# Mutating a minibinder against a Nocardiaceae anti-sigma factor antagonist

The target, an anti-sigma factor antagonist from Nocardiaceae: MPDSSSGPRFEIEVEAFGSTSVVTVIGDIDMTTTESFRSAIESALTASPTALVVDFTEVGFLGTSAMTVLVSAHDRVGEETSILVVANKPATRRPFELAGLTDVLSVHSTRTSAVESAQGSGPGTD

The starting minibinder, 81 residues long: SLESENAVMLPLLTAVVRLKRILFERGDQLSEEKREEIRRFIRRAQHYKRRFDAGRLTEEDEEEVSELHREMAAFIAEVLQ

Modelled complex:
Amino acid sequence: MPDSSSGPRFEIEVEAFGSTSVVTVIGDIDMTTTESFRSAIESALTASPTALVVDFTEVGFLGTSAMTVLVSAHDRVGEETSILVVANKPATRRPFELAGLTDVLSVHSTRTSAVESAQGSGPGTD
Amino acid sequence: SLESENAVMLPLLTAVVRLKRILFERGDQLSEEKREEIRRFIRRAQHYKRRFDAGRLTEEDEEEVSELHREMAAFIAEVLQ
């Protein structure tokens, strides 16, 4: 596969698990990738899921623009869709803390915790 | 710059979400005066959001956004005490 010689620097995958949509991001979210990220979030919300999990496990840099995208999405969907974030590293968790978003968005250390929280299994604090 | 615009807009939008949550979860426990103040903050913030989305947020707007956010944060702190 020619893919092995020049892997993309940025990838996004959108998946559905029942009424939960999961957006998985690989790479950095900066001004050059923000629109791709915004488009993926909007696509994931088109199905009107009860929860959106945004997994930043494989993200190295999370810019302010990514957080603005998430807050704007949350504002639009209100309480009809829960937005949960997987941020297991200082590079991805600290921006949410500094922006005061940890109570606004549900921030988890693992994908399993976020998905279980989205399905009402109990508080998914990690 | 786009960096400075995002830096002032993120706190403003975060405050909007917090105010909407207060209204949704506790609205019937607030005076009508407090509920109207929340709606006014949201309308004022929406003005800057539209300018930001259109790529028309000016340096003067950024200063006004920062001040509006400080007012909203103070209000939120008062309501949650």

The site is mostly helical, with a hydrophobic patch (target Met67, Val71, Ala99, Leu101, Val104) flanked by polar groups (target Thr64, Ser65, Thr68, His74, Asp75). The binder lays its first helix along it, with a little support from the second. All structures and outcomes here are computed predictions, untested by experiment. Each round mutates the best binder so far, called the parent.

Round 1. Serine goes in place of Arg21, which makes polar contacts with target His74, Glu79 and the Asp103 backbone, and asparagine in place of Lys49, which grazes target Ser72. The pair appears to impair predicted binding severely. No reliable pose emerges, perhaps because serine cannot reach the arginine's partners.

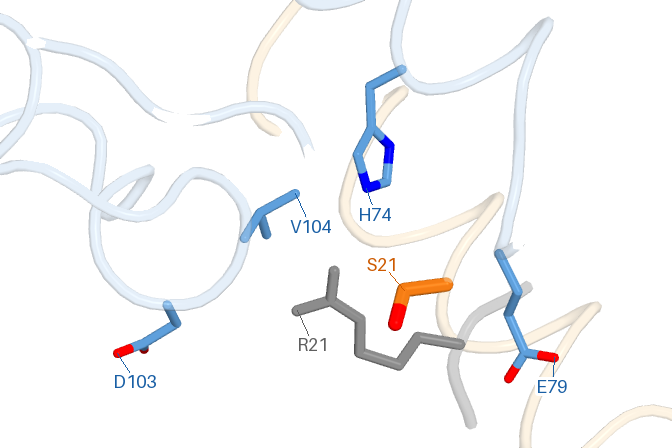
Serine (new, orange) in place of Arg21 (old, gray), with target His74, Glu79 and Asp103 (blue). Throughout, dashed lines are the polar contacts of just the one model drawn; a bond that most other predictions lack is treated as absent in the text.

Round 2. Lysine goes in place of Asn6, tyrosine in place of Leu10 and methionine in place of Val17. The originals respectively hydrogen-bond to target Thr68, sit on the hydrophobic patch, and meet target His74, Asp75 and Val104. So mutated, the binder is expected to bind far less strongly. Its placement becomes uncertain; three larger side chains may crowd the interface.

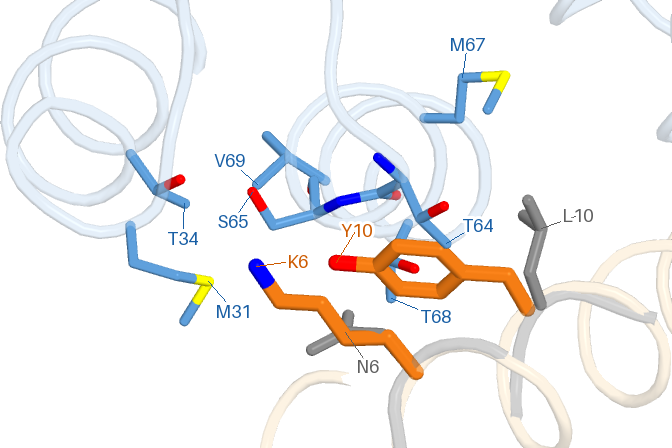
Binder Tyr10 and Lys6 on the parent's pose, with target Thr64, Met67 and Thr68.

Round 3. Phenylalanine goes in place of Arg21, the partner of target His74, Glu79 and Asp103, and isoleucine in place of Lys49, beside target Ser72. The modelled interaction is weaker than the parent's. Phe21 only brushes target Asp103 and Val104, and Ile49 target Asp75. Binder Leu13 gains contact with target Val71, probably too little to repay the lost polar bonds.

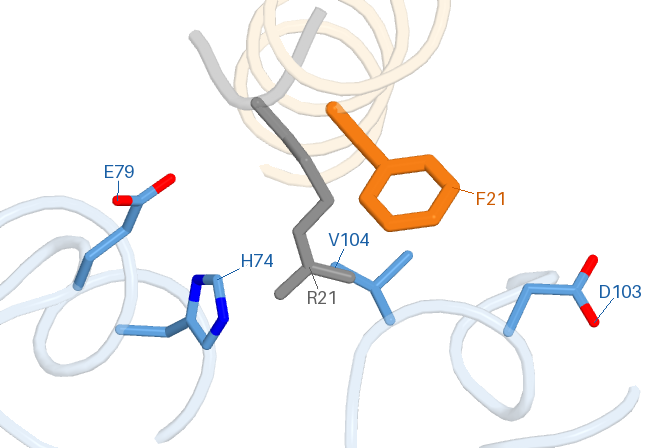
Phenylalanine in place of Arg21, with target His74, Glu79, Asp103 and Val104.

Round 4. Histidine goes in place of Leu10, which rests against target Thr64, Met67, Val71 and Ala99, and arginine in place of Lys49, near target Ser72. This binder greatly underperforms the parent in prediction and finds no dependable pose. Burying a polar ring on a greasy surface is a plausible cause.

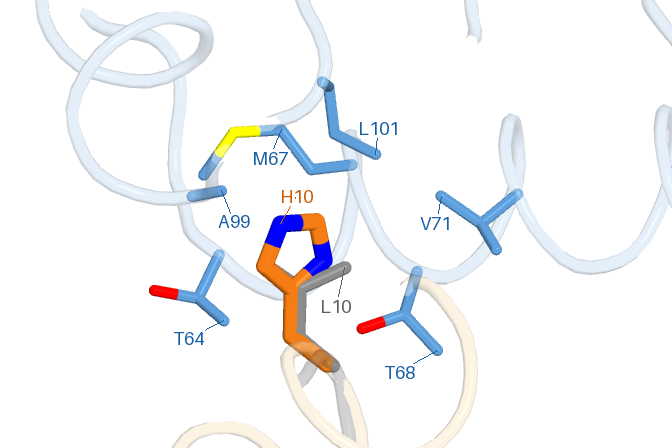
Binder His10 on the parent's pose, with target Met67, Val71 and Ala99.

Round 5. Methionine goes in place of Leu10 on the patch, glutamate in place of Arg21 opposite target Glu79, and arginine in place of Lys49 by target Ser72. These render the modelled binder much less sticky, with no trustworthy pose. Glutamate facing the target's acidic Glu79 and Asp103 could turn attraction into repulsion.

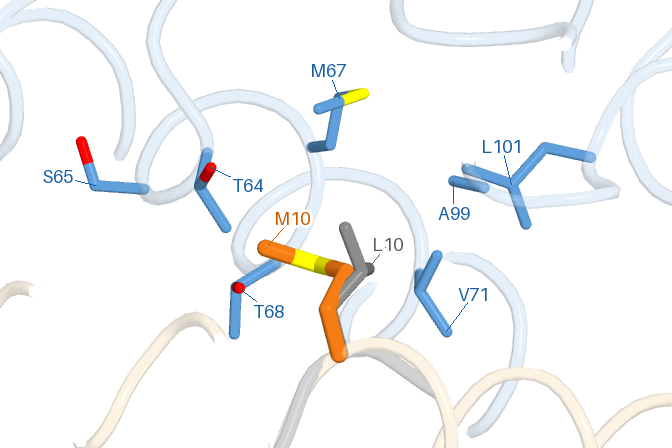
Binder Met10 on the parent's pose, with target Thr64, Met67 and Val71.

Round 6. Glutamine goes in place of Glu5, aspartate in place of Asn6 and alanine in place of Pro11. Only Asn6 has steady contacts, with target Thr64, Ser65 and Thr68. The mutations appear to leave predicted binding about the same, and the parent stays. Asp6 still meets target Ser65 and has a backbone hydrogen bond with Thr68, so its similar shape may suffice. Binder Lys49 gains a hydrogen bond to target Ser72, while binder Leu10 loses target Ala99.

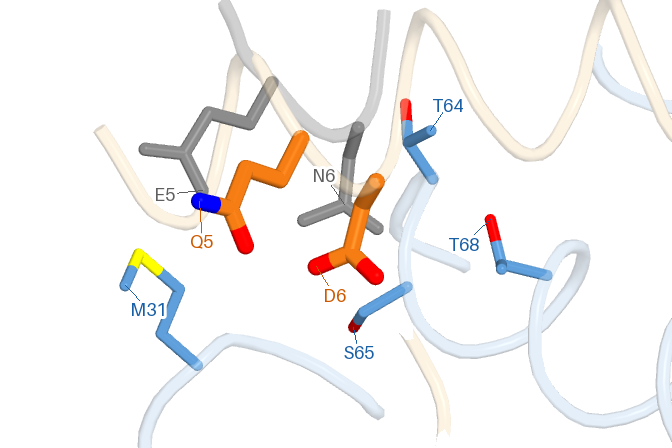
Aspartate in place of Asn6 and glutamine in place of Glu5, with target Ser65 and Thr68.

Round 7. Histidine goes in place of Thr14, which lies against target Leu101, and leucine in place of both Arg21 and Lys49, by target Glu79 and Ser72 respectively. The binder is then expected to bind far less strongly. It has no settled pose, possibly because a bulky polar ring on the patch compounds the loss of the arginine.

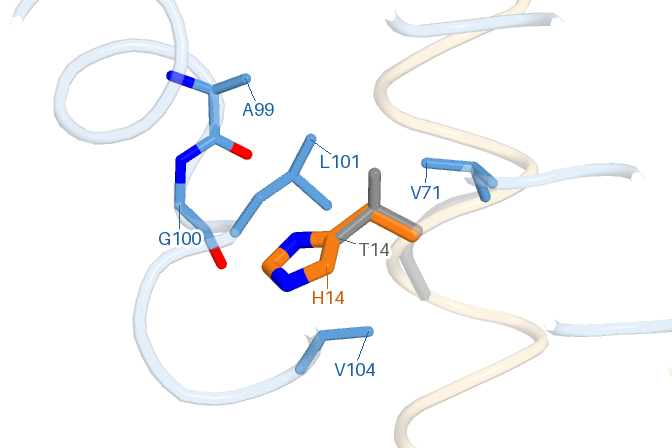
Binder His14 on the parent's pose, with target Val71, Leu101 and Val104.

Round 8. Tyrosine goes in place of Leu10 on the patch, and glutamate in place of Arg18, which hydrogen-bonds to the target's Gly100 backbone. Valine in place of Arg21 and arginine in place of Lys49 alter the polar flank. The computed interaction is far weaker than the parent's. With four mutations and no credible pose, the cause cannot be assigned.

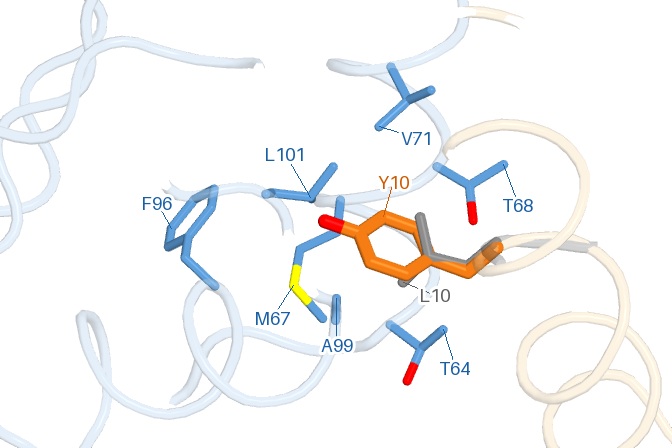
Binder Tyr10 on the parent's pose, with target Met67, Val71 and Phe96.

Round 9. Tyrosine goes in place of Leu10, glutamate in place of Thr14 and leucine in place of Val17, all of which touch the patch. This variant falls far below the parent in prediction and cannot be placed reliably. Extra bulk and a buried charge are both reasonable suspects.

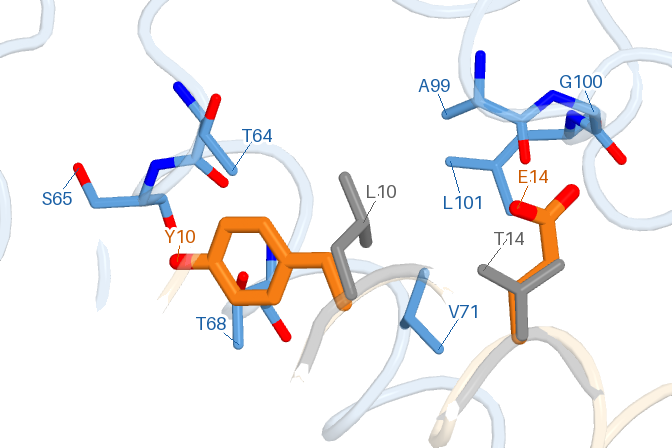
Binder Tyr10 and Glu14 on the parent's pose, with target Val71, Ala99 and Leu101.

Round 10. Proline goes in place of Leu2, which leans on target Met31, and leucine in place of Thr14, against target Leu101. The pair makes the modelled binder stickier, and it becomes the parent. Leu14 reaches target Val71, Leu101 and Val104, whereas Pro2 only skims target Met31 and binder Leu10 loses target Ala99. Fuller hydrophobic coverage at position 14 is the likely gain, though neither mutation is tested alone.

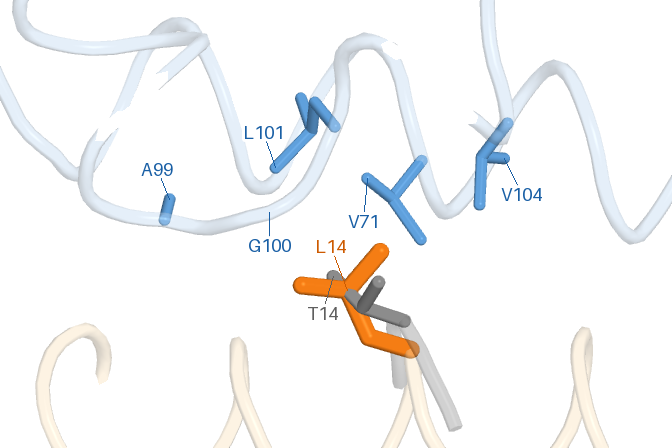
Leucine in place of Thr14, with target Val71, Leu101 and Val104.

Round 11. Histidine goes in place of Phe24, arginine in place of Gln46 and glutamate in place of Ala74, one on each binder helix and none in steady contact with the target. They appear to improve predicted binding and are carried forward. The new residues make no lasting target contacts either, so the interface does not explain the gain.

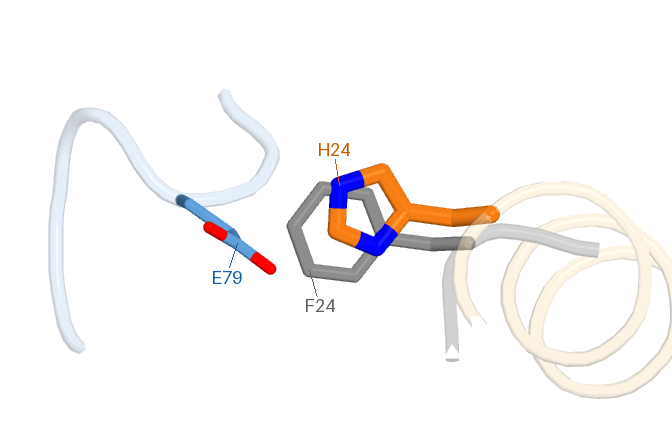
Histidine in place of Phe24, with target Glu79.

Round 12. Tyrosine goes in place of Asn6, which meets target Thr64, Ser65 and Thr68, and glutamine in place of Ala7, which grazes target Thr64. Leucine goes in place of both Val16, just touching target Asp75, and Ile42, off the interface. The binder is now expected to bind more strongly, and all four are kept. Tyr6 spreads over target Met31, Thr34, Ser65 and Thr68 and hydrogen-bonds to target Arg38, while Gln7 settles against target Thr64. Binder Lys49 gains a salt bridge to target Asp75 as binder Arg18 loses one to target Asp103. The ring's broader footprint probably contributes.

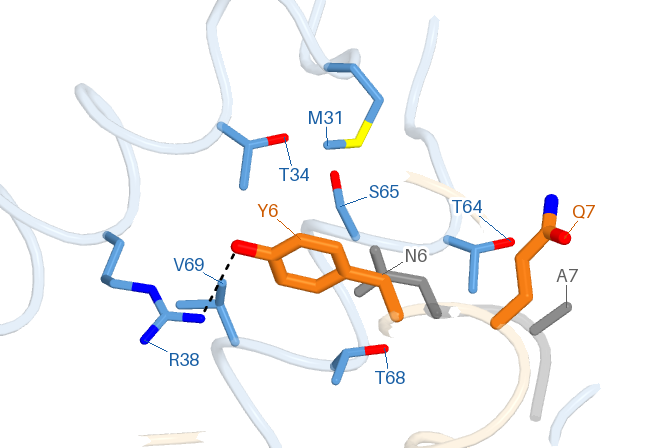
Tyrosine in place of Asn6 and glutamine in place of Ala7, with target Met31, Thr34, Arg38 and Thr64.

Round 13. Phenylalanine goes in place of Leu14, now against target Val71, Ala99 and Leu101, and tyrosine in place of Arg18, now without a steady partner. The modelled interaction is far weaker than the parent's. Phe14 keeps those contacts and adds target Met67, and Tyr18 makes none, so the contacts leave the loss unexplained. The ring at 14 may be too bulky.

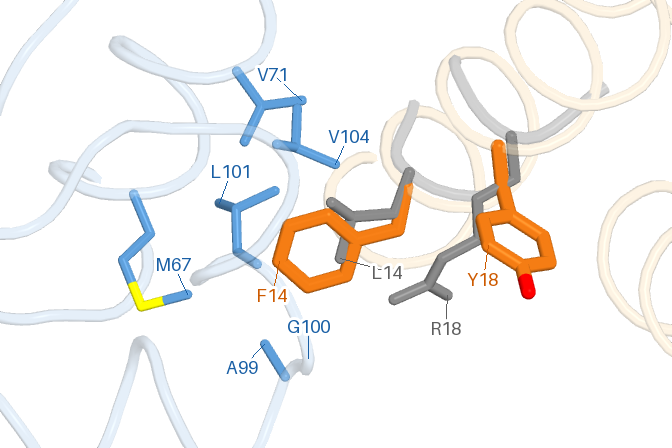
Phenylalanine in place of Leu14 and tyrosine in place of Arg18, with target Met67, Val71 and Leu101.

Round 14. Aspartate goes in place of Leu14 on the patch, methionine in place of Leu16 beside target Asp75, serine in place of the unpartnered Arg18, and glutamate in place of Asp53, which hydrogen-bonds to target Ser72. This binder greatly underperforms the parent in prediction. No convincing pose remains, most plausibly because a carboxylate is costly to bury there.

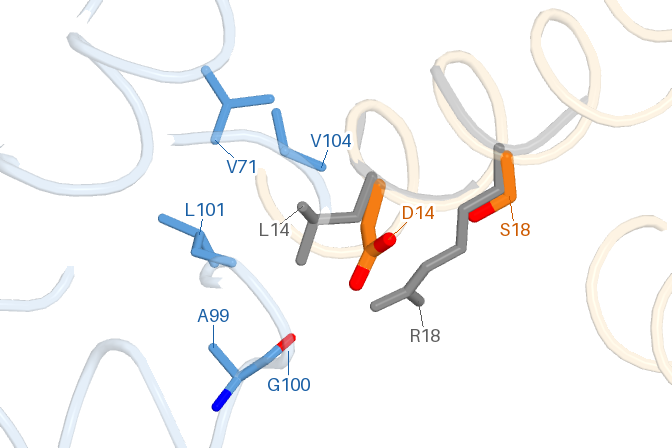
Binder Asp14 and Ser18 on the parent's pose, with target Val71, Gly100 and Leu101.

Round 15. Phenylalanine goes in place of Glu3 and asparagine in place of Tyr6, both neighbours of target Met31. Tyrosine goes in place of Gln7, against target Thr64, and isoleucine in place of Leu14, on the patch. The modelled binder becomes less sticky. Phe3 and Ile14 keep their predecessors' partners, but Asn6 retains only target Ser65 and Thr68, and Tyr7 hardly reaches target Thr64. The smaller footprint at 6 and 7 is a likely reason.

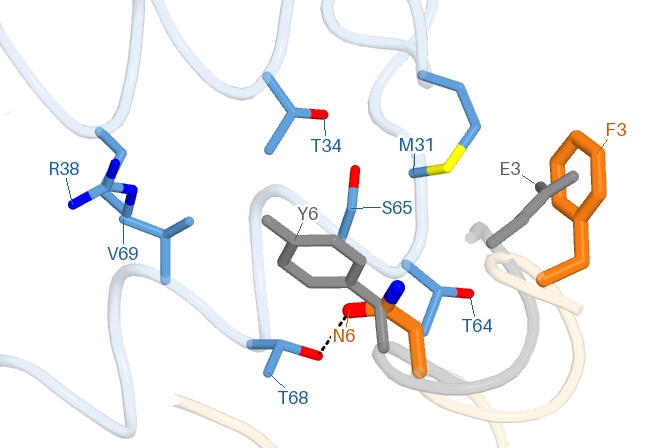
Asparagine in place of Tyr6 and phenylalanine in place of Glu3, with target Met31, Thr34 and Arg38.

Round 16. Asparagine goes in place of Tyr6, which reaches target Met31, Thr34 and Arg38, and alanine in place of both Gln7, against target Thr64, and Glu74, off the interface. These reversions appear to impair predicted binding. Asn6 misses all three of those partners and Ala7 only brushes target Thr64, again suggesting that Tyr6 and Gln7 help, without separating them.

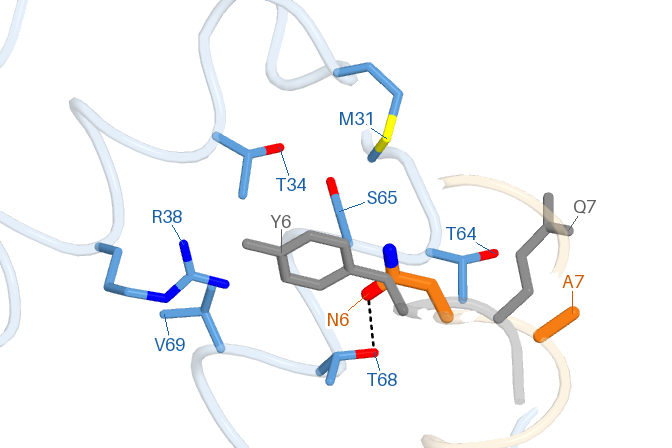
Asparagine in place of Tyr6 and alanine in place of Gln7, with target Met31, Arg38 and Thr64.

The best design comes from round 12 and is predicted to bind far better than the starting one. It carries Pro2, Tyr6, Gln7, Leu14, Leu16, His24, Leu42, Arg46 and Glu74.

Its sequence: SPESEYQVMLPLLLALVRLKRILHERGDQLSEEKREEIRRFLRRARHYKRRFDAGRLTEEDEEEVSELHREMAEFIAEVLQ

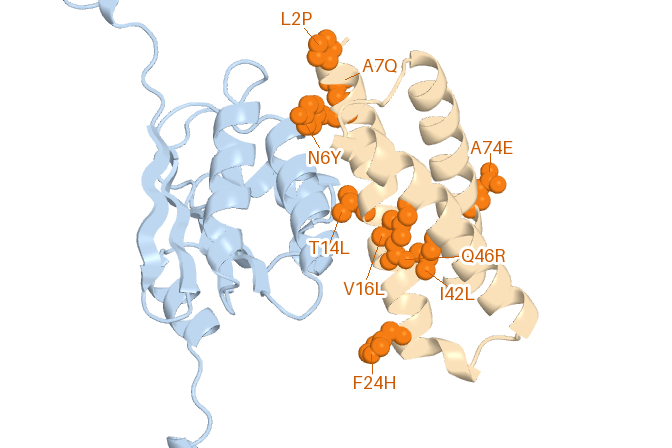
The final complex, target pale blue and binder pale orange, with mutated side chains as orange spheres.

The predictions favor a stripe of moderately sized aliphatic side chains, binder Leu10, Leu13, Leu14 and Val17, over the target's hydrophobic patch. At one end they favor binder Tyr6, whose ring and hydroxyl can reach target Met31, Thr34 and Arg38, alongside binder Gln7. At the other, basic binder residues suit an acidic rim: Lys20 and Lys49 pair with target Asp75, and Arg21 bonds to the target's Asp103 backbone. Binder Phe52 and Asp53 add support at target Thr68 and Ser72.

They disfavor replacing binder Leu10, putting charged or aromatic residues at 14, and giving up Arg21 and Lys49 together. Since every round combines mutations, each preference for a single position remains an inference.